# Mutations at the interface of a minibinder and a bacterial FeS-binding protein

The starting design is an 85-residue helical minibinder that rests against a bacterial FeS-binding protein through its first and fourth helices. All structures and binding effects described here are computed and would have to be confirmed by experiment.

Target sequence: MPMLRRVKLIYPAHLVDRPILYEMIKRFDIVTNIRAANITAEAGWLVVELSGESAQLEAALAWVMEQGVQVEWLTSPA

Starting design: SEEEDFIEYLKKEIKRQMKKTKNPKTKAILKAALKILENKSPSEEDVEYLKKLLKKFSKDGDPDSEVFAILFQVINFLLFILKKQ

The two are predicted to dock like this:
């Protein structure tokens, strides 16, 4: 059963230029929708909605955190 | 290839926004990004052009939009492609 997660991916400075979204999508069977982003000299963040099987979503977010990206789970409007 | 798949993903996101927006300036920026993604050999000049457009877009009054976020991802990916060369 597909699940939906809205998350904020917070990149440390050394990862801001790394294409984390691309790497995540190629490794895991998930669908993404881009919602917002911002970038500063020291950090960047991306808000994305992820959907897919729960095992794939959990694996994708675990992998992202292993890269050094901070994940904030956001409440989706119900 | 995986890179071509991601280019198609970004193009799909751009096209979705082009259908949503009624702002001709926003449509023009999205169209420019789409044309650059269709180019098999994007250049550093293409990326710098997009960066200028994004900076102007954010100052002209549509901050935190999905358009800004999508354009940022296009620039980020194109920089990744150029660094591989």
């Amino acid at each position: 059963m597909p699940m939906l997660r809205r998350v904020k991916l917070i990149y440390p400075a050394h990862l801001v230029d790394r294409p984390i979204l691309y790497e995540m999508i190629k490794r895991f069977d998930i669908v993404t929708n881009i919602r917002a982003a911002n970038i500063t000299a020291e950090a960047g963040w991306l808000v994305v909605e992820l959907s897919g099987e729960s095992a794939q979503l959990e694996a994708a977010l675990a992998w992202v955190m292993e890269q050094g990206v901070q994940v904030e789970w956001l409440t989706s409007p119900a | 290839s995986e890179e071509e798949d991601f280019i198609e993903y970004l193009k799909k996101e751009i096209k979705r926004q082009m259908k949503k927006t009624k702002n001709p300036k926003t449509k023009a920026i999205l169209k420019a990004a789409l044309k650059i993604l269709e180019n098999k050999s994007p250049s550093e000049e293409d990326v710098e052009y997009l960066k200028k457009l994004l900076k102007k877009f954010s100052k002209d009054g549509d901050p935190d939009s999905e358009v800004f976020a999508i354009l940022f991802q296009v620039i980020n990916f194109l920089l990744f492609i150029l660094k591989k060369q």

On helix 1, the binder's Phe6 lies against target Leu21, Tyr22 and Ile25, and its Glu2 forms a salt bridge with target Lys26. On helix 4, Phe68, Ala69 and Phe72 cover the target strand around Ala37 and Ile39, while Phe77 and Phe80 meet target Tyr22. Between these groups, the binder's Asn76 hydrogen-bonds to the backbone of target Val16. Each round mutates the working design, the best so far, and is compared with it.

## Round 1: E3D + F6Y + K55Y

Predicted affinity falls with E3D + F6Y + K55Y. Beforehand, the binder's Phe6 sits against target Leu21, Tyr22 and Ile25, its Glu3 grazes Tyr22, and its Lys55 has no stable partner. The variant cannot be placed reliably on the target, so its contacts offer no explanation, and it is dropped.

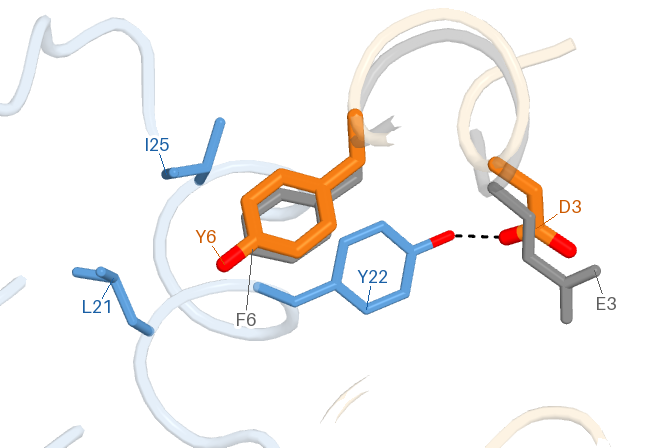
F6Y and E3D are shown near target Leu21, Tyr22 and Ile25, with old side chains in gray, new ones in orange and target residues in blue. Here and below, any dashes link polar atoms that lie close in one sampled model; the text counts only contacts that most of the models share.

## Round 2: K83M

The predicted effect of K83M is negative. The mutation removes a positive charge near the end of helix 4, where the lysine makes no lasting contact with the target. No dependable binding position emerges, leaving the cause unclear, and Lys83 stays.

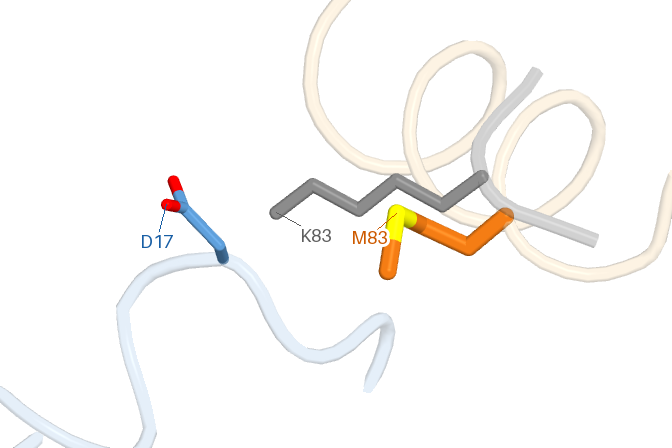
K83M is shown with target Asp17.

## Round 3: K55Y + S58A + S65E

K55Y + S58A + S65E scores below the working design. Of the original binder residues, only Ser65 reaches the target, brushing Arg35, while Lys55 and Ser58 on helix 3 are unengaged. The variant's placement is too uncertain to interpret, and it is set aside.

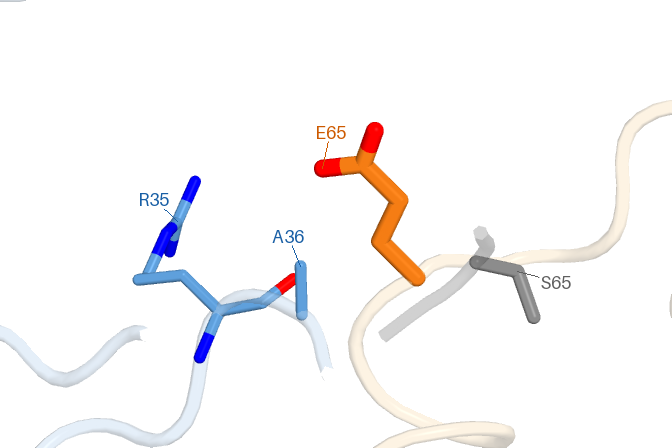
S65E is shown beside target Arg35 and Ala36.

## Round 4: F6Y + S65E

With F6Y + S65E, computed binding goes up. The binder's Tyr6 keeps the phenylalanine's contacts with target Leu21, Tyr22 and Ile25. Its Glu65, longer than serine, trades a glancing touch on target Arg35 for packing against Ala36.

That added reach may help, but neither mutation is tested alone, and each has already appeared in a variant with lower predicted affinity. Both enter the working design.

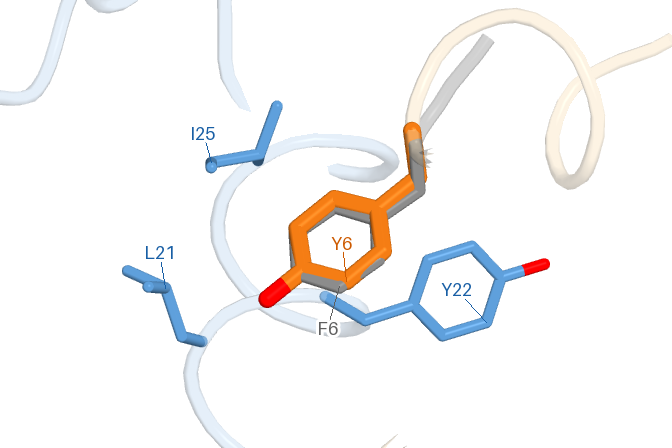
F6Y is shown against target Leu21, Tyr22 and Ile25.

## Round 5: K55Y + L79M

K55Y + L79M is expected to reduce affinity. Neither binder position holds a steady contact with the target before or after the change, so the contacts do not account for the decline. The pair is not retained.

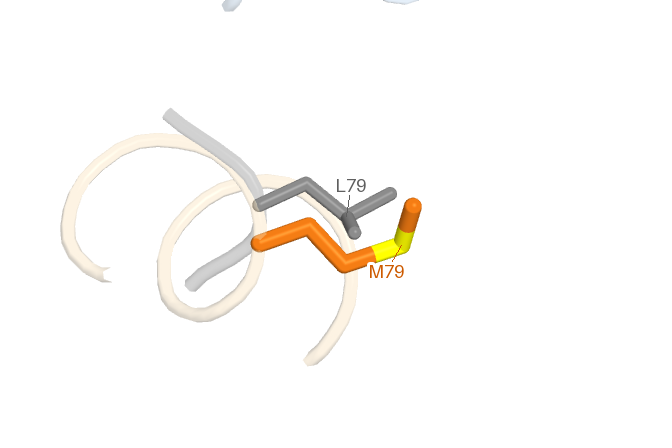
L79M is shown with no target residue close enough to be drawn.

## Round 6: N76D + L79M

Predicted affinity is about unchanged by N76D + L79M. The binder's Asp76 gives up the asparagine's hydrogen bond to the target Val16 backbone, bonding instead to the backbone of Ile20, Leu21 and Tyr22. Binder Met79 now reaches target Asp17, Arg18 and Pro19.

The binder also shifts, bringing helix 3 onto target Asp17 and Ile39 while helix 1 loses contacts with Leu21, Ile25 and Lys26. These gains and losses may cancel, and the working design stands.

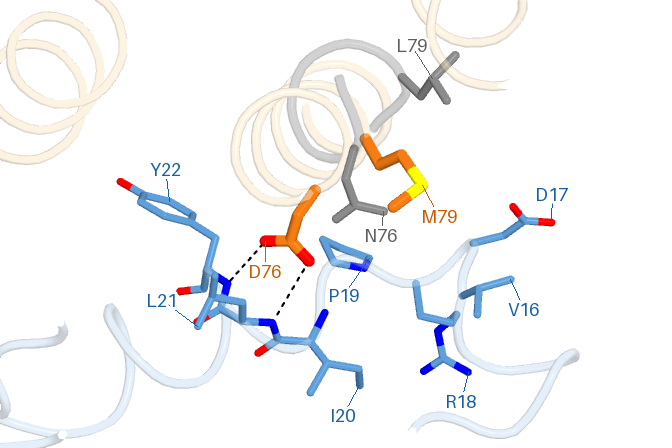
N76D and L79M are shown along the target stretch from Val16 to Tyr22.

## Round 7: E2M + N76D + K83M

Predicted affinity rises with E2M + N76D + K83M. The binder's Asp76 again moves from target Val16 to the backbone of Ile20, Leu21 and Tyr22. These residues begin a helix, where exposed backbone NH groups are natural partners for a carboxylate.

Binder Met2 adds target Ile25 to its contact with Lys26. Met83 packs against target Arg18 and Pro19, where the lysine only skimmed Asp17. As the binder shifts, its Lys51 pairs with target Asp17 and its Tyr6 leaves Leu21 and Ile25.

K83M alone lowered predicted affinity earlier, so any benefit from it probably depends on the new position of the binder. All three mutations are carried forward.

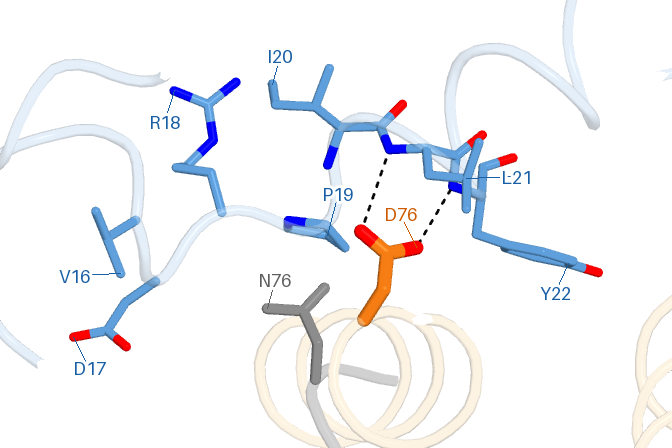
N76D is shown with target residues Val16 through Tyr22.

## Round 8: D76N + L79I + F80Y

Computed binding goes down sharply with D76N + L79I + F80Y. All three positions face target Pro19, with binder Asp76 bonding to the nearby backbone, Leu79 also touching target Asp17, and Phe80 extending to Tyr22, Glu23 and Lys26. The variant has no reliable placement and is discarded. Loss of the carboxylate is a plausible cause, though it is not isolated.

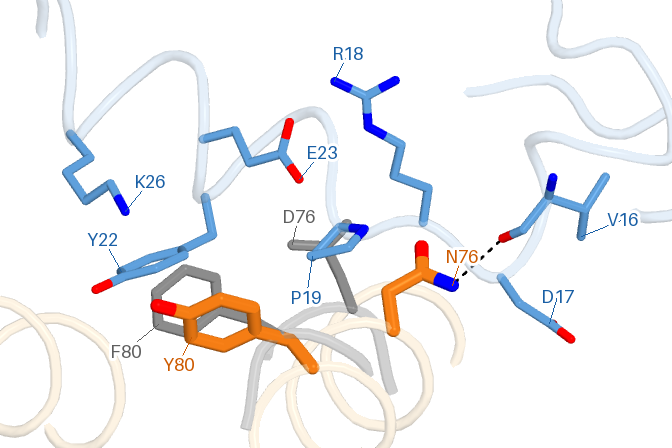
D76N and F80Y are shown near target Val16, Pro19, Tyr22 and Lys26.

## Round 9: E3M + L79I + F80Y

E3M + L79I + F80Y scores level with the working design. The binder's Ile79 and Tyr80 reproduce the contacts of leucine and phenylalanine, and its Met3, like the glutamate, only grazes target Tyr22. The variant is not adopted, but its tolerance of L79I and F80Y points to D76N as the main liability in round 8.

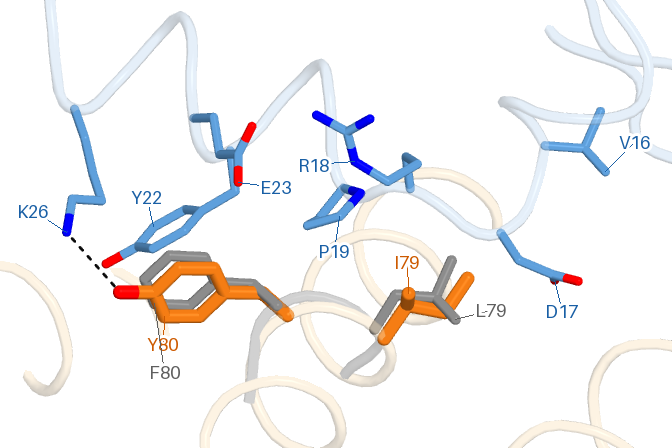
F80Y and L79I are shown near target Asp17, Pro19, Tyr22 and Glu23.

## Round 10: L54D + A69L + F72M

The predicted effect of L54D + A69L + F72M is strongly negative. The binder's Phe72 spans target Tyr11, Leu21, Ala37, Ile39 and Leu46, of which methionine keeps only Ala37 and Leu46. Binder Asp54 loses the leucine's contact with target Ile39.

Although binder Leu69 extends from target Ile34 to Ala36 and Ala37, Ile39 loses both of these nonpolar partners, which may explain the drop. The variant is rejected.

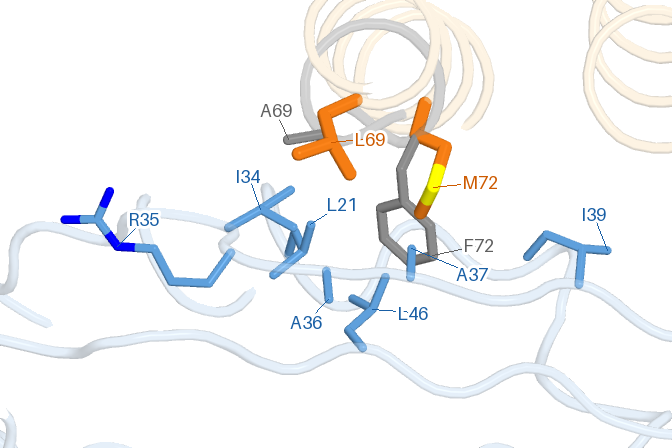
F72M and A69L are shown against target Leu21, Ile34, Ala37, Ile39 and Leu46.

## Round 11: Y6L + D76N + L79I

Y6L + D76N + L79I scores far below the working design and is not kept. It replaces the binder ring that rests on target Tyr22, neutralizes the carboxylate at the Ile20 to Tyr22 backbone, and reshapes the side chain against Asp17 and Pro19. No trustworthy complex is obtained. The result again casts suspicion on D76N, although Y6L may contribute.

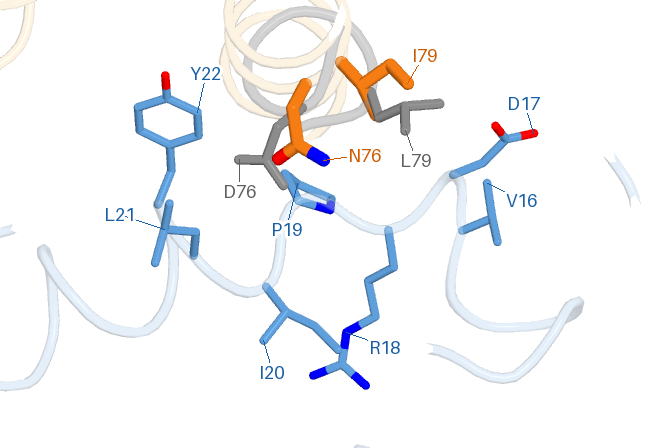
D76N and L79I are shown beside target residues Val16 through Tyr22.

## Round 12: E3D + D76N + M83E

E3D + D76N + M83E lowers predicted affinity. The binder's Asn76 still hydrogen-bonds to the target backbone, at Arg18, Leu21 and Tyr22, but no longer at Ile20. Binder Glu83 keeps target Pro19 and loses Arg18, while Leu79 slips off Pro19.

Binder Asp3 gains a hydrogen bond to target Tyr22 and a salt bridge with Lys26, apparently without making up the difference. A neutral amide may suit the start of the target helix less well than a carboxylate. The working design is retained.

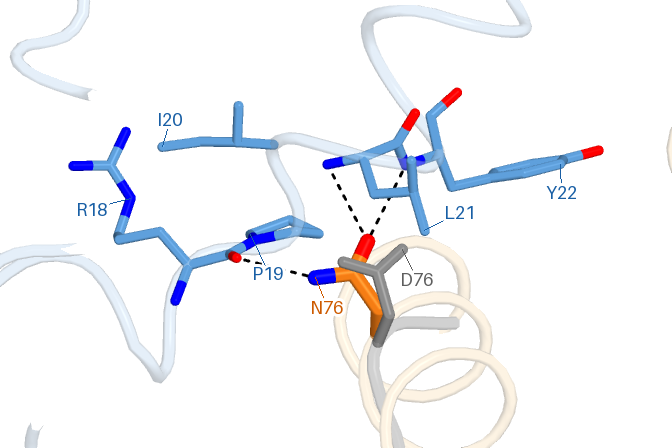
D76N is shown with target residues Arg18 through Tyr22.

## Round 13: K51V + F80Y + M83V

Computed binding goes down with K51V + F80Y + M83V. The binder's Val51 cannot maintain the salt bridge to target Asp17, and its short Val83 loses hold of Arg18 and Pro19. Tyr80 preserves the phenylalanine's contacts and was tolerated in round 9, making the valines the likelier cause. None is carried forward.

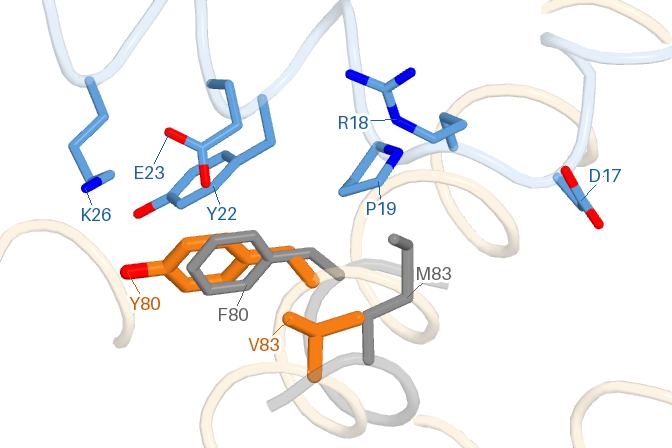
F80Y and M83V are shown near target Arg18, Pro19, Tyr22 and Lys26.

## Round 14: I75Y

I75Y is expected to enhance affinity greatly. The binder's Ile75 has no steady target contact, whereas tyrosine hydrogen-bonds to target Asp17 and the backbone of Val16. Its length and hydroxyl group appear to suit this polar loop.

Elsewhere, binder Tyr6 regains target Ile25, Lys55 meets Ile39, and Ser58 hydrogen-bonds to Asn38, so some of the gain may come from better overall seating. As the only mutation, I75Y takes the credit and joins the working design.

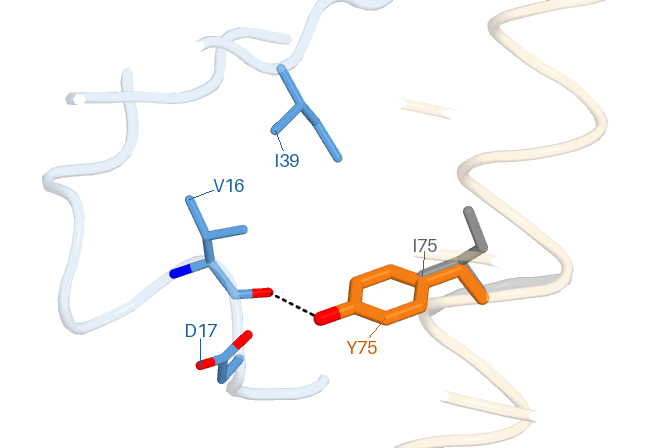
I75Y is shown with target Val16, Asp17 and Ile39.

## Round 15: Y6K + E65R + Q73P

Predicted affinity falls steeply with Y6K + E65R + Q73P. The binder's Lys6 keeps target Tyr22 but loses Ile25. Arg65 and Pro73 still touch target Ala36 and Ile34, respectively.

These modest contact changes do not explain so large a drop. Proline may destabilize the middle of helix 4, and the charge reversal at position 65 may be unfavorable near target Arg35. The variant is dropped.

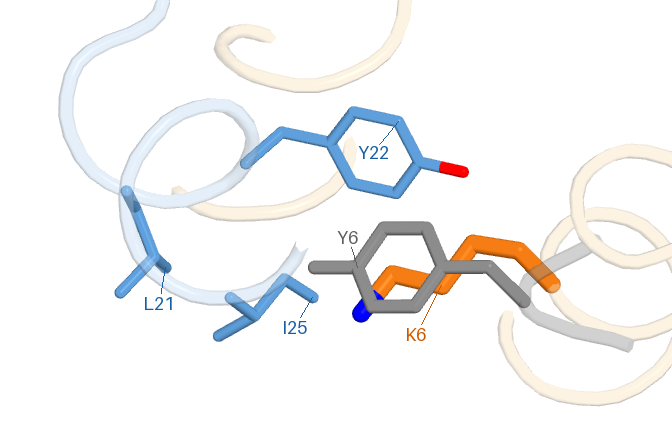
Y6K is shown against target Leu21, Tyr22 and Ile25.

## Round 16: E13K + K55Y + F68Q

The predicted effect of E13K + K55Y + F68Q is positive. The binder's Tyr55 covers target Ile39, Thr40 and Ala41, where lysine reached only Ile39. Binder Gln68 lightly touches target Ala37 and Asn38, giving up the phenylalanine's packing there and on Ile39. Lys13 just reaches target Asn33 and Ile34.

K55Y accompanied lower predicted affinity in rounds 1, 3 and 5, when position 55 began away from the target. The ring may help only once helix 3 lies against the target, though its contribution is not isolated. All three mutations are kept.

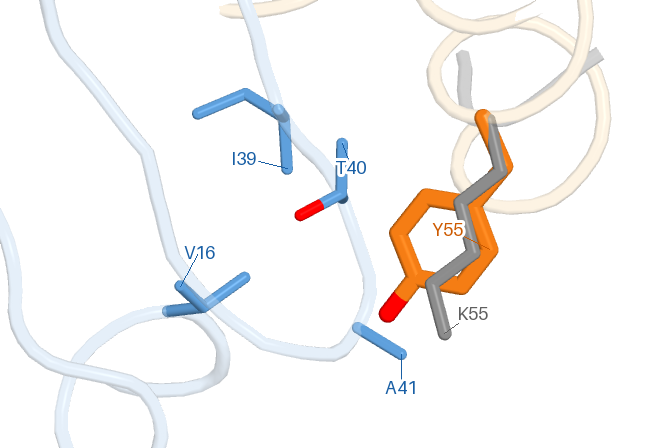
K55Y is shown with target Val16, Ile39, Thr40 and Ala41.

## Round 17: K13I + A69W + F72L

K13I + A69W + F72L leaves computed binding essentially unchanged. The binder's Leu72 retains target Ala37, Ile39 and Leu46 but loses Tyr11 and Leu21, and its Ile13 has no steady contact. Binder Trp69 adds target Arg35 to Ile34 and Ala36, while Gln68 gains hydrogen bonds to Asn38 and the Ala37 backbone. These additions may offset the smaller residue at position 72, and the working design stays as it is.

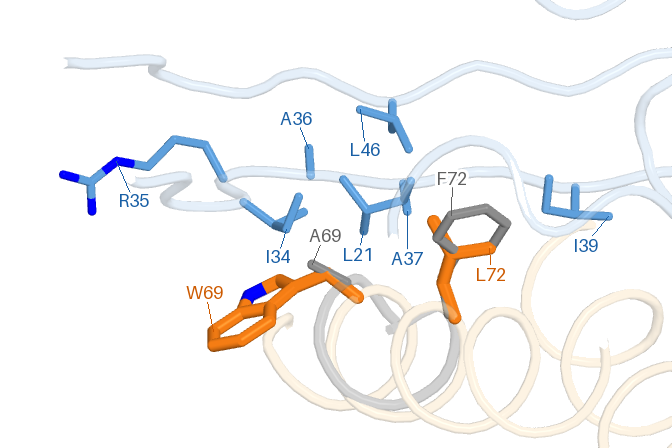
F72L and A69W are shown against target Leu21, Ile34 through Ala37, Ile39 and Leu46.

## Final design

The best design comes from round 16 and carries E2M + F6Y + E13K + K55Y + S65E + F68Q + I75Y + N76D + K83M. Its predicted affinity is far above that of the starting design, and its interface is modelled with confidence.

Final sequence: SMEEDYIEYLKKKIKRQMKKTKNPKTKAILKAALKILENKSPSEEDVEYLKKLLYKFSKDGDPDEEVQAILFQVYDFLLFILMKQ

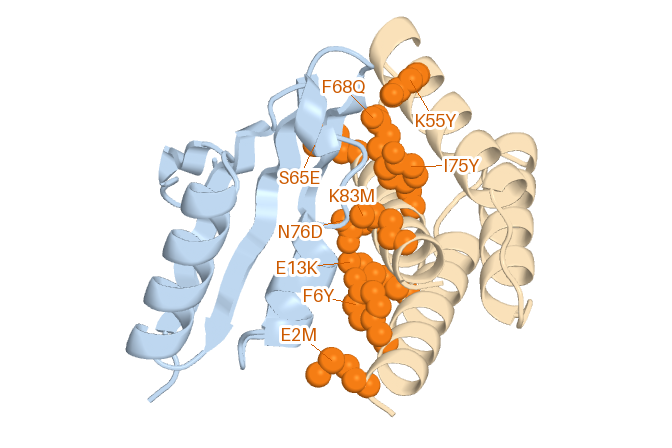
The final complex is shown with the target in pale blue, the binder in pale orange and the side chains that differ from the start as orange spheres.

## What the target wants from a binder

The predictions favor an interface centered on helix 4, with aspartate at binder position 76 facing the backbone of target Ile20, Leu21 and Tyr22. Tyrosine at position 75 gives the clearest single gain in predicted affinity, although its hydrogen bonds to the target loop are not among the final model's steady contacts.

Around this polar center, the models favor nonpolar cover. Binder Phe72 spans the patch containing target Leu21, Ile39 and Leu46, though leucine is tolerated alongside Trp69. Binder Leu79, Phe80 and Met83 surround target Pro19, with isoleucine acceptable at 79 and tyrosine at 80. The binder's Met2, Tyr6 and Phe77 meet target Tyr22. Once helix 3 is in reach, its Tyr55 and Ser58 engage the target from Asn38 to Ala41.

The predictions argue against asparagine in place of Asp76, stripping nonpolar contacts from target Ile39, shortening the binder's Lys51 and Met83 together, and placing proline within helix 4. Each of these warnings rests on combined mutations and is therefore an inference.